Designing an antibody against a WXG100 family protein

The target is a WXG100 family type VII secretion target from Nocardiaceae: MRKQMTQSRCAYRFSTLSESEAEFAVELDGLQTLATRLDGLIESIDRNVAELSAQAASVRSYWTGEAADAYTERHLAWHAAVSELTDEIFNVQARLRNAHHQYSDAVATNLRMLGRG

The starting antibody Fv, numbered sequentially along its heavy (H:) and light (L:) chains, with target residues left unprefixed, is: VH: EVQLVESGGGLVQPGGSLRLSCVASGFTFGYHAMNWVRQAPGKGLEWLSYISALSSRKYYADSVKGRFTISRDNAKNSMYLQMNSLRAEDTAVYYCVRKKRVFSGGIYTSIFDSWGQGTLVTVSS VL: DIVMTQSPLSLPVTPGEPASISCRSSQSLQFTRRAYLDWYLQKPGQSPQLLIYLASNRFSGVPDRFSGSGSGTDFTLKISRVEAEDVGVYYCMQSYDLYTFGQGTRLEIK

Predicted starting complex, target first:
């Protein structure tokens, strides 16, 4: 019925949509892969921050005075800035999952309209 | 030990204003995003607002957007909620909540791992 | 906004028996292999505490009688053997897009 109404364009569209469906699925996988890579980035940052913080604490066990206090203040400021950065990476991940959700909904709607389910 | 202590709750008339404070201890406050969550008497939990560690990002629930303002002063280990144009439906216990990143199974997420005791705000004629 | 619906809203249980609480979201909370759904418990007179994050991960110190499962839009919290200390209100919360709590399920001893 719907195929018959646009037979020539439907055949072309069905063939094109088959390839487009595969390419679109690869693009959605790309968003998921990027989000996973961002998880790895956050983990690497947090590990390095933990290691540097442990070294900073170890140095303070035997280093005191005004210069040592200044070092501690700079380390704390650096750590807070890195924490802000990792929170921004979390915000990027949320945007990626919202984009993935919106694309998935658009594809499902288009498939239902075309009768492919 | 992580502690979050809210204060500044009280009785206020509709249309009034109130400023809540949360003082943090037992952790480095400036490393953590912070949140406000409220609970009306006999009702469930409602997330209200978020502030990032250095205040570069602030988010609000639609129910309070434009009326409430979140802020923080990391030098004082403190977070604040300025509440304006208060309504009867704002009557609730207000909780200060710490956000913490958690890594499990190769996946990061954020959780609300520490909550204060809450401060009661009553908006009544 | 994502709407979170819990059932039942009231759950009387006999100590030692299992309990099951359902949470449903208005949209999928699934992204990659993650479901952005957490469970909290508020015991009487206390502030909420985290039980489960990412649908199925027990938070530190949470007894293994608590388990979470589900994906997409349907999630379940199970308590294999309810103890008296488990009394309180259980909330699911989505963290997919900001934060939204369910209405709560009051678990009480009958």
């Amino acid at each position: 019925m719907r195929k018959q109404m646009t037979q020539s364009r439907c055949a072309y569209r069905f063939s094109t949509l088959s390839e487009s469906e595969a390419e679109f699925a690869v693009e959605l996988d790309g968003l998921q892969t990027l989000a996973t890579r961002l998880d790895g980035l956050i983990e690497s940052i947090d590990r390095n921050v933990a290691e540097l913080s442990a070294q900073a604490a170890s140095v303070r066990s035997y280093w005191t005075g005004e210069a040592a206090d200044a070092y501690t203040e700079r380390h704390l400021a650096w750590h807070a800035a890195v924490s802000e950065l990792t929170d921004e990476i979390f915000n990027v991940q949320a945007r990626l999952r919202n984009a993935h959700h919106q694309y998935s909904d658009a594809v499902a709607t288009n498939l239902r309209m075309l009768g492919r389910g | 030990e992580v502690q979050l202590v809210e204060s500044g709750g009280g009785l206020v008339q509709p249309g009034g204003s109130l400023r809540l404070s949360c003082v943090a201890s037992g952790f480095t406050f400036g490393y953590h995003a912070m949140n406000w969550v409220r609970q009306a008497p006999g009702k469930g939990l409602e997330w209200l607002s978020y502030i990032s560690a250095l205040s570069s990002r602030k988010y609000y629930a639609d129910s309070v957007k434009g009326r409430f303002t979140i802020s923080r002063d990391n030098a004082k280990n403190s977070m604040y909620l300025q509440m304006n144009s208060l309504r009867a439906e704002d009557t609730a216990v207000y909780y200060c909540v710490r956000k913490k990143r958690v890594f499990s199974g190769g996946i990061y997420t954020s959780i609300f791992d520490s909550w204060g005791q809450g401060t009661l705000v009553t908006v009544s004629s | 906004d994502i709407v979170m619906t819990q059932s039942p809203l009231s759950l009387p249980v006999t100590p030692g028996e299992p309990a099951s609480i359902s949470c449903r979201s208005s949209q999928s909370l699934q992204f990659t292999r993650r479901a952005y759904l957490d469970w909290y418990l508020q015991k009487p007179g206390q502030s909420p505490q985290l039980l489960i994050y990412l649908a199925s991960n027990r938070f530190s110190g949470v007894p293994d009688r608590f388990s979470g499962s589900g994906s997409g839009t349907d999630f379940t919290l199970k308590i294999s053997r309810v103890e008296a200390e488990d009394v309180g209100v259980y909330y699911c919360m989505q963290s997919y897009d900001l934060y939204t709590f369910g209405q709560g399920t009051r678990l009480e001893i009958k």

All structures and binding effects here come from computation, not measurement.

What happens when the starting design receives H:Gly30Arg in CDR-H1 and L:Tyr36Phe in CDR-L1?

Prediction: binding is essentially unchanged. Where glycine only grazes Ala80, arginine rests against Leu76 and Ala80 and forms a salt bridge with Glu73. Phenylalanine still lies against Arg97 but lacks the hydroxyl that hydrogen-bonds to it, and H:Arg101 loses its bond to Thr86. These effects may offset one another. The starting design remains the current lead.

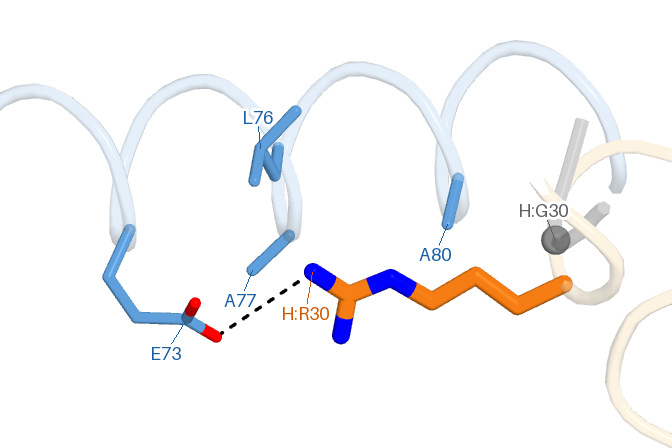
H:Gly30Arg is shown with Glu73, Leu76 and Ala80, with the old side chain gray, the new one orange and target residues blue. Throughout, dashed lines are the polar contacts of just the one model drawn; the description keeps to bonds found in a majority of the models.

How does L:Phe31Leu, in CDR-L1, fare?

Prediction: binding is reduced, and the replacement is dropped. Phenylalanine spans Gln32, Ala35, Arg97 and His100, while the smaller leucine no longer reaches Ala35. A broad ring probably covers this surface better, and a new hydrogen bond from L:Gln27 to His101 does not compensate.

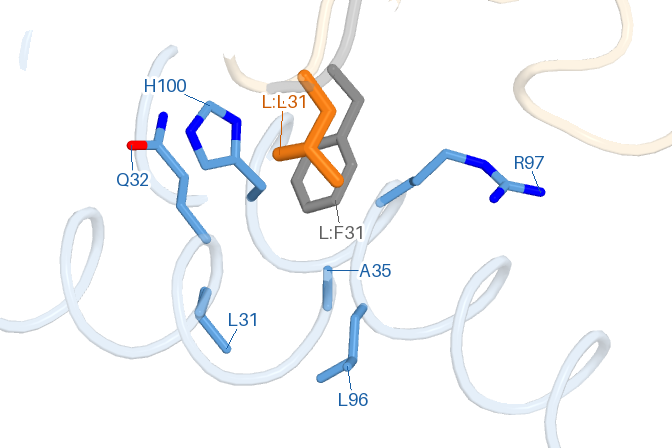
L:Phe31Leu is shown with Gln32, Ala35, Arg97 and His100.

What comes of pairing H:Ser56Ala in CDR-H2 with H:Lys99Ser in CDR-H3?

Prediction: the pair is neutral and is not kept. Alanine gives up serine's side-chain hydrogen bond to Glu84, but retains the backbone bond and nestles against that residue. The salt bridge from H:Lys99 to Asp87 disappears, as do the links from H:Arg101 to Asp46 and Thr86. The contacts do not explain why so much loss is tolerated.

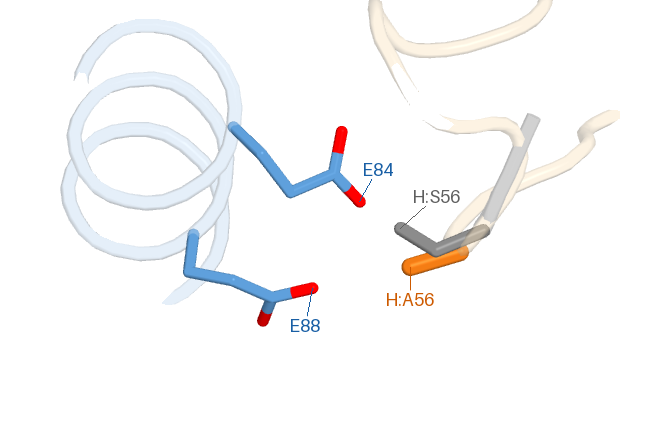
H:Ser56Ala is shown with Glu84 and Glu88.

The next step combines H:Ala33Gln in CDR-H1 with L:Thr32Ala in CDR-L1. What follows?

Prediction: binding is improved, and this design becomes the current lead. H:Gln33, like the alanine before it, only brushes Asp87. L:Ala32 keeps threonine's contact with the target's Gln32 and adds a backbone hydrogen bond, perhaps because a smaller side chain lets the loop approach. Elsewhere, H:Tyr50 and H:Arg57 engage Asn91, while the H:Lys99 salt bridge and the L:Tyr36 hydrogen bond are lost. Neither replacement can be credited alone.

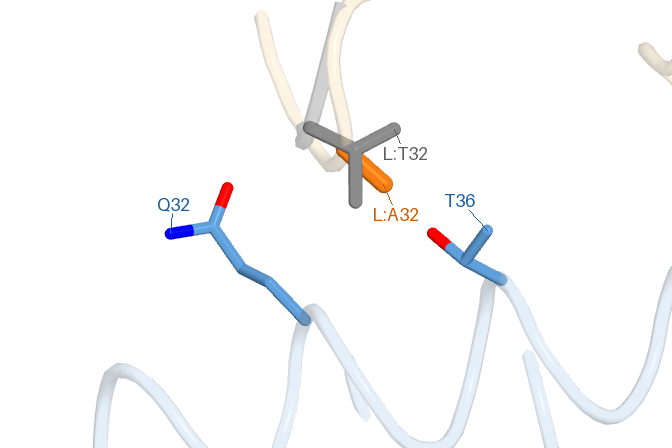
L:Thr32Ala is shown with the target's Gln32 and Thr36.

Does H:Ser55Ala, in CDR-H2, make a difference?

Prediction: binding stays about the same, so serine remains. Both residues have only marginal contact with Glu84, suggesting that the hydroxyl does little here. L:Tyr36 regains its hydrogen bond to Arg97 without evident benefit.

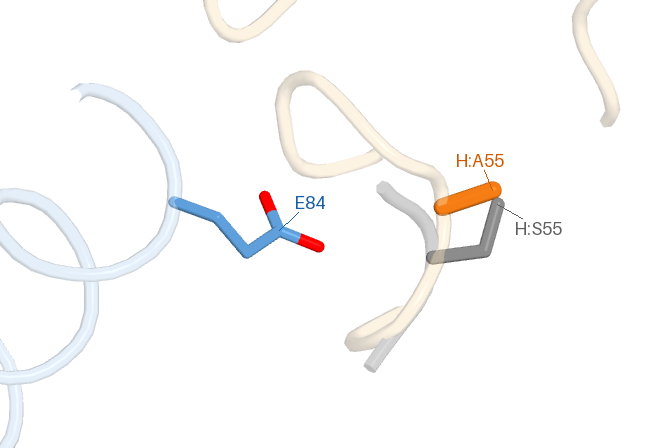
H:Ser55Ala is shown with Glu84.

What is the effect of H:Tyr108Ile in CDR-H3?

Prediction: the replacement is neutral, and the current lead stands. Tyrosine lies across Asp39, Ile42, Asp46 and Phe90 and hydrogen-bonds to Asp46. Isoleucine loses Asp46 entirely but keeps the rest. Nonpolar contact with Ile42 and Phe90 may therefore matter more than the ring or its hydroxyl.

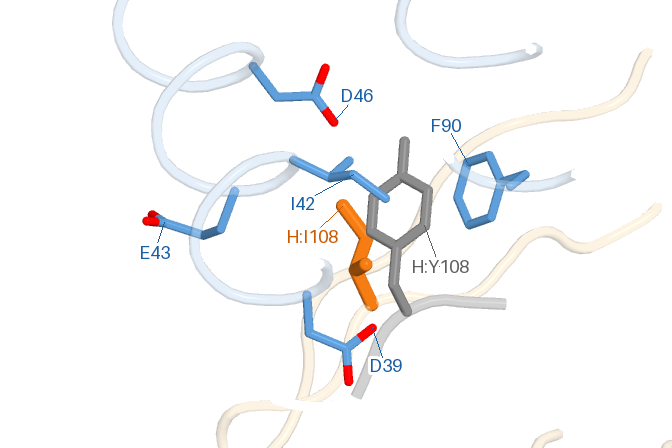
H:Tyr108Ile is shown with Asp39, Ile42, Asp46 and Phe90.

And what of L:Tyr36Leu, in CDR-L1?

Prediction: this is a loss, and tyrosine is retained. Both side chains touch Arg97, and H:Ser56 slips from its snug fit against Glu84, so the contacts offer little explanation. Since phenylalanine was tolerated here in the opening pair, one plausible inference is that arginine's flat, charged end favors an aromatic face.

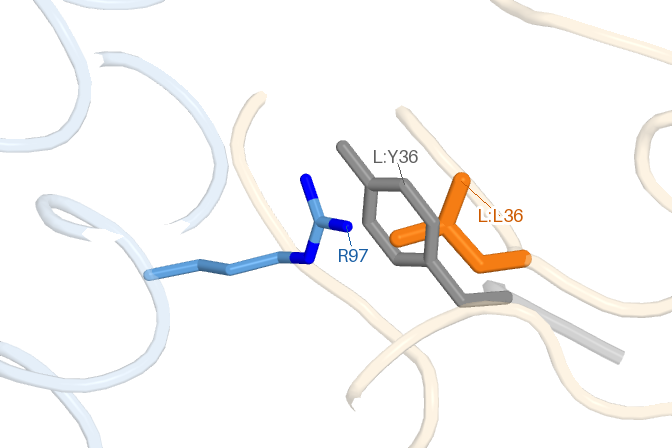
L:Tyr36Leu is shown with Arg97.

How does the design respond to H:Ser110Leu in CDR-H3?

Prediction: there is a gain, and the leucine is carried forward in the current lead. Serine hardly reaches Phe90, whereas leucine settles against its ring. With no other contact changing, the likely reason is better burial of a hydrophobic target side chain already flanked by H:Arg101 and H:Tyr108.

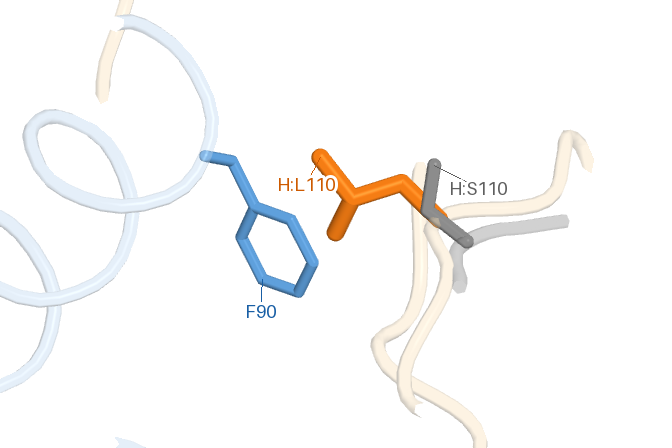
H:Ser110Leu is shown with Phe90.

What does H:Ile107Lys do in the same loop?

Prediction: binding is unchanged, and isoleucine stays. It has no lasting contact with the target, and lysine merely skims Asp39. The charges are complementary, but no salt bridge forms, perhaps because the flexible lysine remains mostly in solvent.

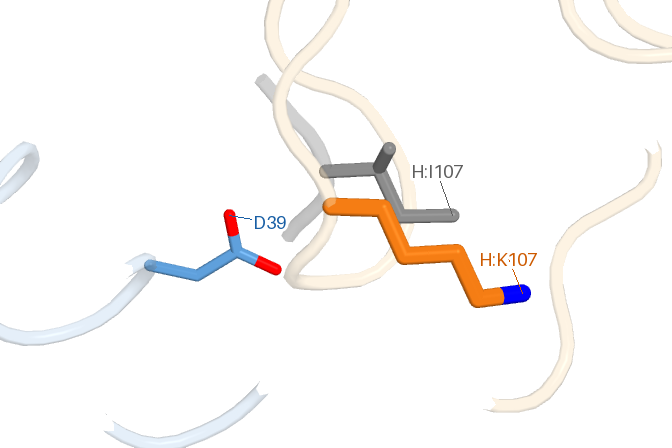
H:Ile107Lys is shown with Asp39.

Now take H:Ser56Asp in CDR-H2 together with L:Arg34Met in CDR-L1. What is the result?

Prediction: binding is greatly reduced, and both are discarded. Aspartate keeps the backbone bond to Glu84 but trades serine's side-chain bond for a negative charge beside another. Methionine cannot reproduce arginine's salt bridge with Asp39 and makes no stable contact, while L:Ala32 loses its backbone bond to Gln32. Both replacements plausibly suit this acidic surface poorly, though their shares of the loss cannot be separated.

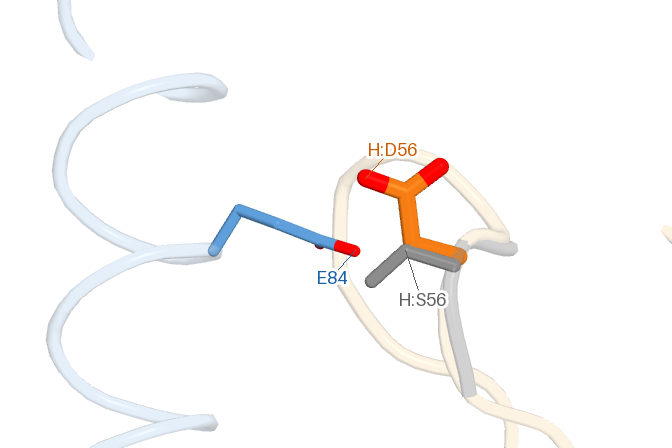
H:Ser56Asp is shown with Glu84.

Where do H:Phe103Glu in CDR-H3 and L:Phe31Ile in CDR-L1 take the design?

Prediction: the combination is deleterious and is set aside. H:Phe103 rests on Glu43, but glutamate loses that contact, possibly through repulsion. L:Ile31 keeps Gln32, Arg97 and His100 but misses Ala35 and Leu96, echoing the earlier leucine. H:Tyr108 also shifts from Asp46 toward Asp39, and L:Ala32 loses its backbone bond. Either replacement could contribute.

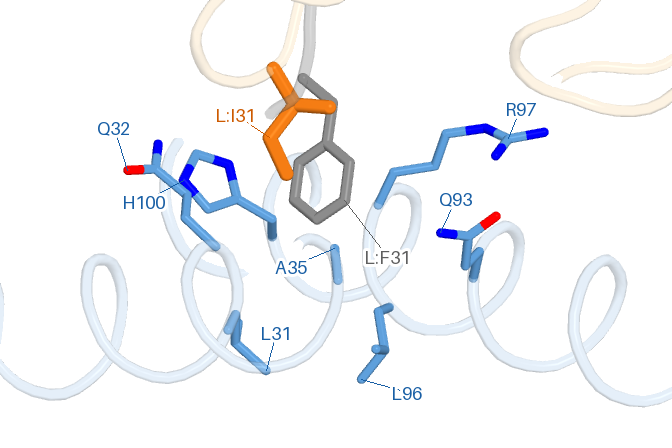
L:Phe31Ile is shown with Gln32, Ala35, Leu96, Arg97 and His100.

What happens with H:Gly30Ala in CDR-H1 and H:Ala53Pro in CDR-H2?

Prediction: the pair is beneficial, and both enter the current lead. H:Ala30 adds only a glancing contact with Ser83 to glycine's with Ala80. Proline, having no amide hydrogen, forfeits alanine's backbone bond to Glu84 but fits against Ser83, Glu84 and Asp87. H:Arg57 now forms a salt bridge with Asp87, bonds to the Glu84 backbone and escapes the like charge of Arg95. A better-seated loop could explain the gain, although neither replacement is tested alone.

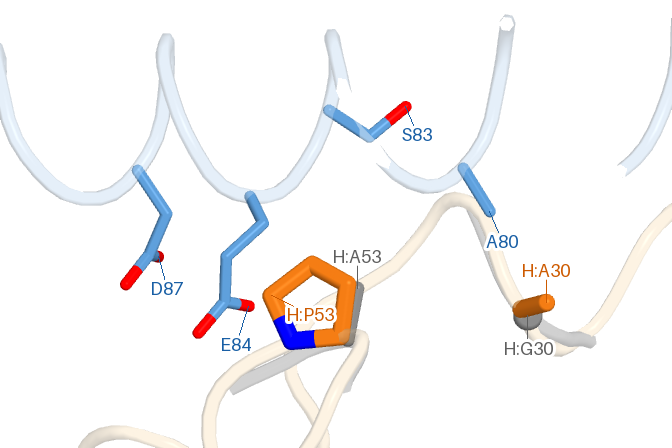
H:Ala53Pro and H:Gly30Ala are shown with Ala80, Ser83, Glu84 and Asp87.

How does H:Ile107Lys behave in this new background?

Prediction: it is again neutral and is left out. Isoleucine and lysine both sit at the fringe of Asp39, and proximity to an opposite charge still yields no salt bridge.

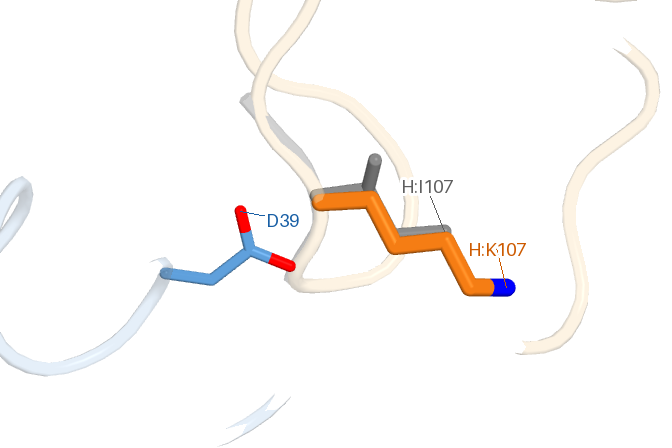
H:Ile107Lys is shown with Asp39.

Does H:Tyr31Gln, in CDR-H1, change anything?

Prediction: binding is about the same, so the current lead keeps tyrosine. Glutamine preserves both the hydrogen bond and the close fit with His79, losing only Ala80. A polar side chain that reaches His79 appears to suffice.

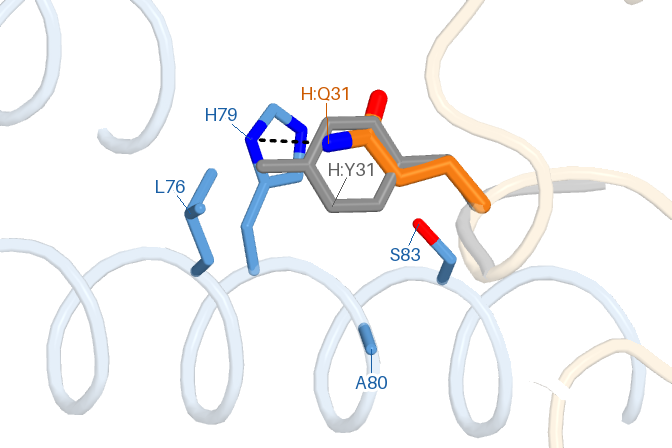
H:Tyr31Gln is shown with His79 and Ala80.

What follows from H:Ser52Thr and H:Pro53Ser, neighbors in CDR-H2?

Prediction: together they are neutral, and neither is adopted. Threonine preserves serine's hydrogen bond to Glu84 and also touches Asp87. H:Ser53 still meets Ser83 but exchanges proline's close fit against Glu84 and Asp87 for hydrogen bonds. Meanwhile H:Arg57 loses its bond to the Glu84 backbone and again approaches Arg95. Polar gains may balance these losses, so proline does not seem the only workable choice.

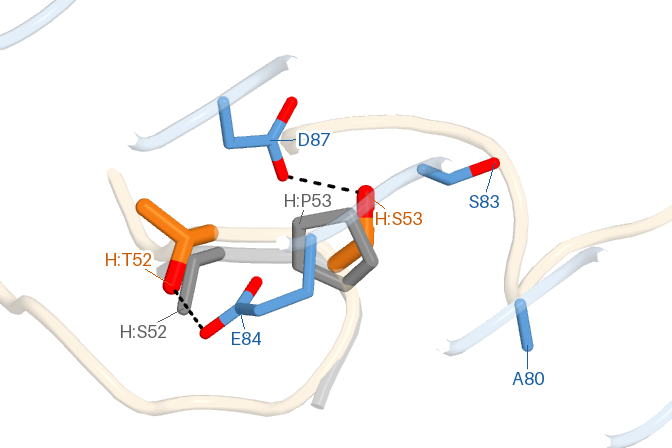
H:Pro53Ser and H:Ser52Thr are shown with Ser83, Glu84 and Asp87.

The best design overall carries H:Gly30Ala, H:Ala33Gln, H:Ala53Pro, H:Ser110Leu and L:Thr32Ala. Its predicted binding is greatly improved over the start, and its interface is modelled with confidence.

Its sequence is: VH: EVQLVESGGGLVQPGGSLRLSCVASGFTFAYHQMNWVRQAPGKGLEWLSYISPLSSRKYYADSVKGRFTISRDNAKNSMYLQMNSLRAEDTAVYYCVRKKRVFSGGIYTLIFDSWGQGTLVTVSS VL: DIVMTQSPLSLPVTPGEPASISCRSSQSLQFARRAYLDWYLQKPGQSPQLLIYLASNRFSGVPDRFSGSGSGTDFTLKISRVEAEDVGVYYCMQSYDLYTFGQGTRLEIK

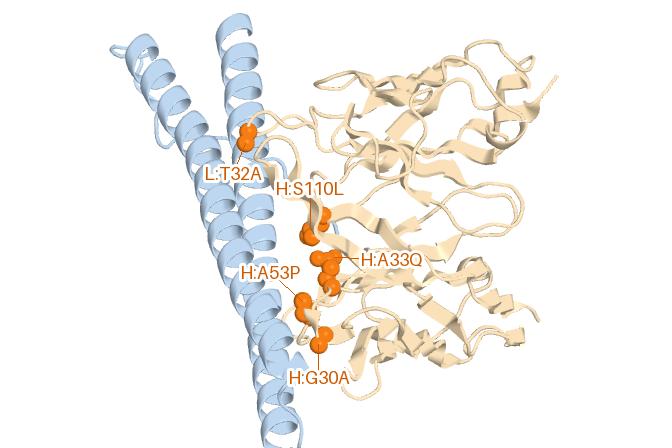
The final complex shows the target in pale blue, the binder in pale orange and the side chains that differ from the start as orange spheres.

What, then, does this target want from a binder? On its helical surface, the predictions favor hydrophobic cover for Phe90 and Ile42, supplied by leucine at H:110 and tyrosine or isoleucine at H:108. They also favor aromatic rings at L:31, spanning Ala35 to His100, and at L:36, beside Arg97, which L:Ser95 and L:Tyr96 hold through backbone bonds.

The acidic residues are met by positive or neutral partners. L:Arg34 pairs with Asp39, H:Arg101 with Asp46, and H:Arg57 with Asp87 and Glu88, while H:Ser52, H:Ser56 and the CDR-H2 backbone hydrogen-bond to Glu84. His79 accepts tyrosine or glutamine at H:31. Alanine at H:30 and L:32, proline at H:53 and glutamine at H:33, which ends up bonded to Asp87, are favored as members of pairs.

The predictions argue against aliphatic substitutes for the rings at L:31 and L:36. With less certainty, because those replacements came in pairs, they also argue against negative charge near Glu84 or Glu43 and against removing L:Arg34. Adding positive charge at the rim, as at H:107, brings no predicted gain.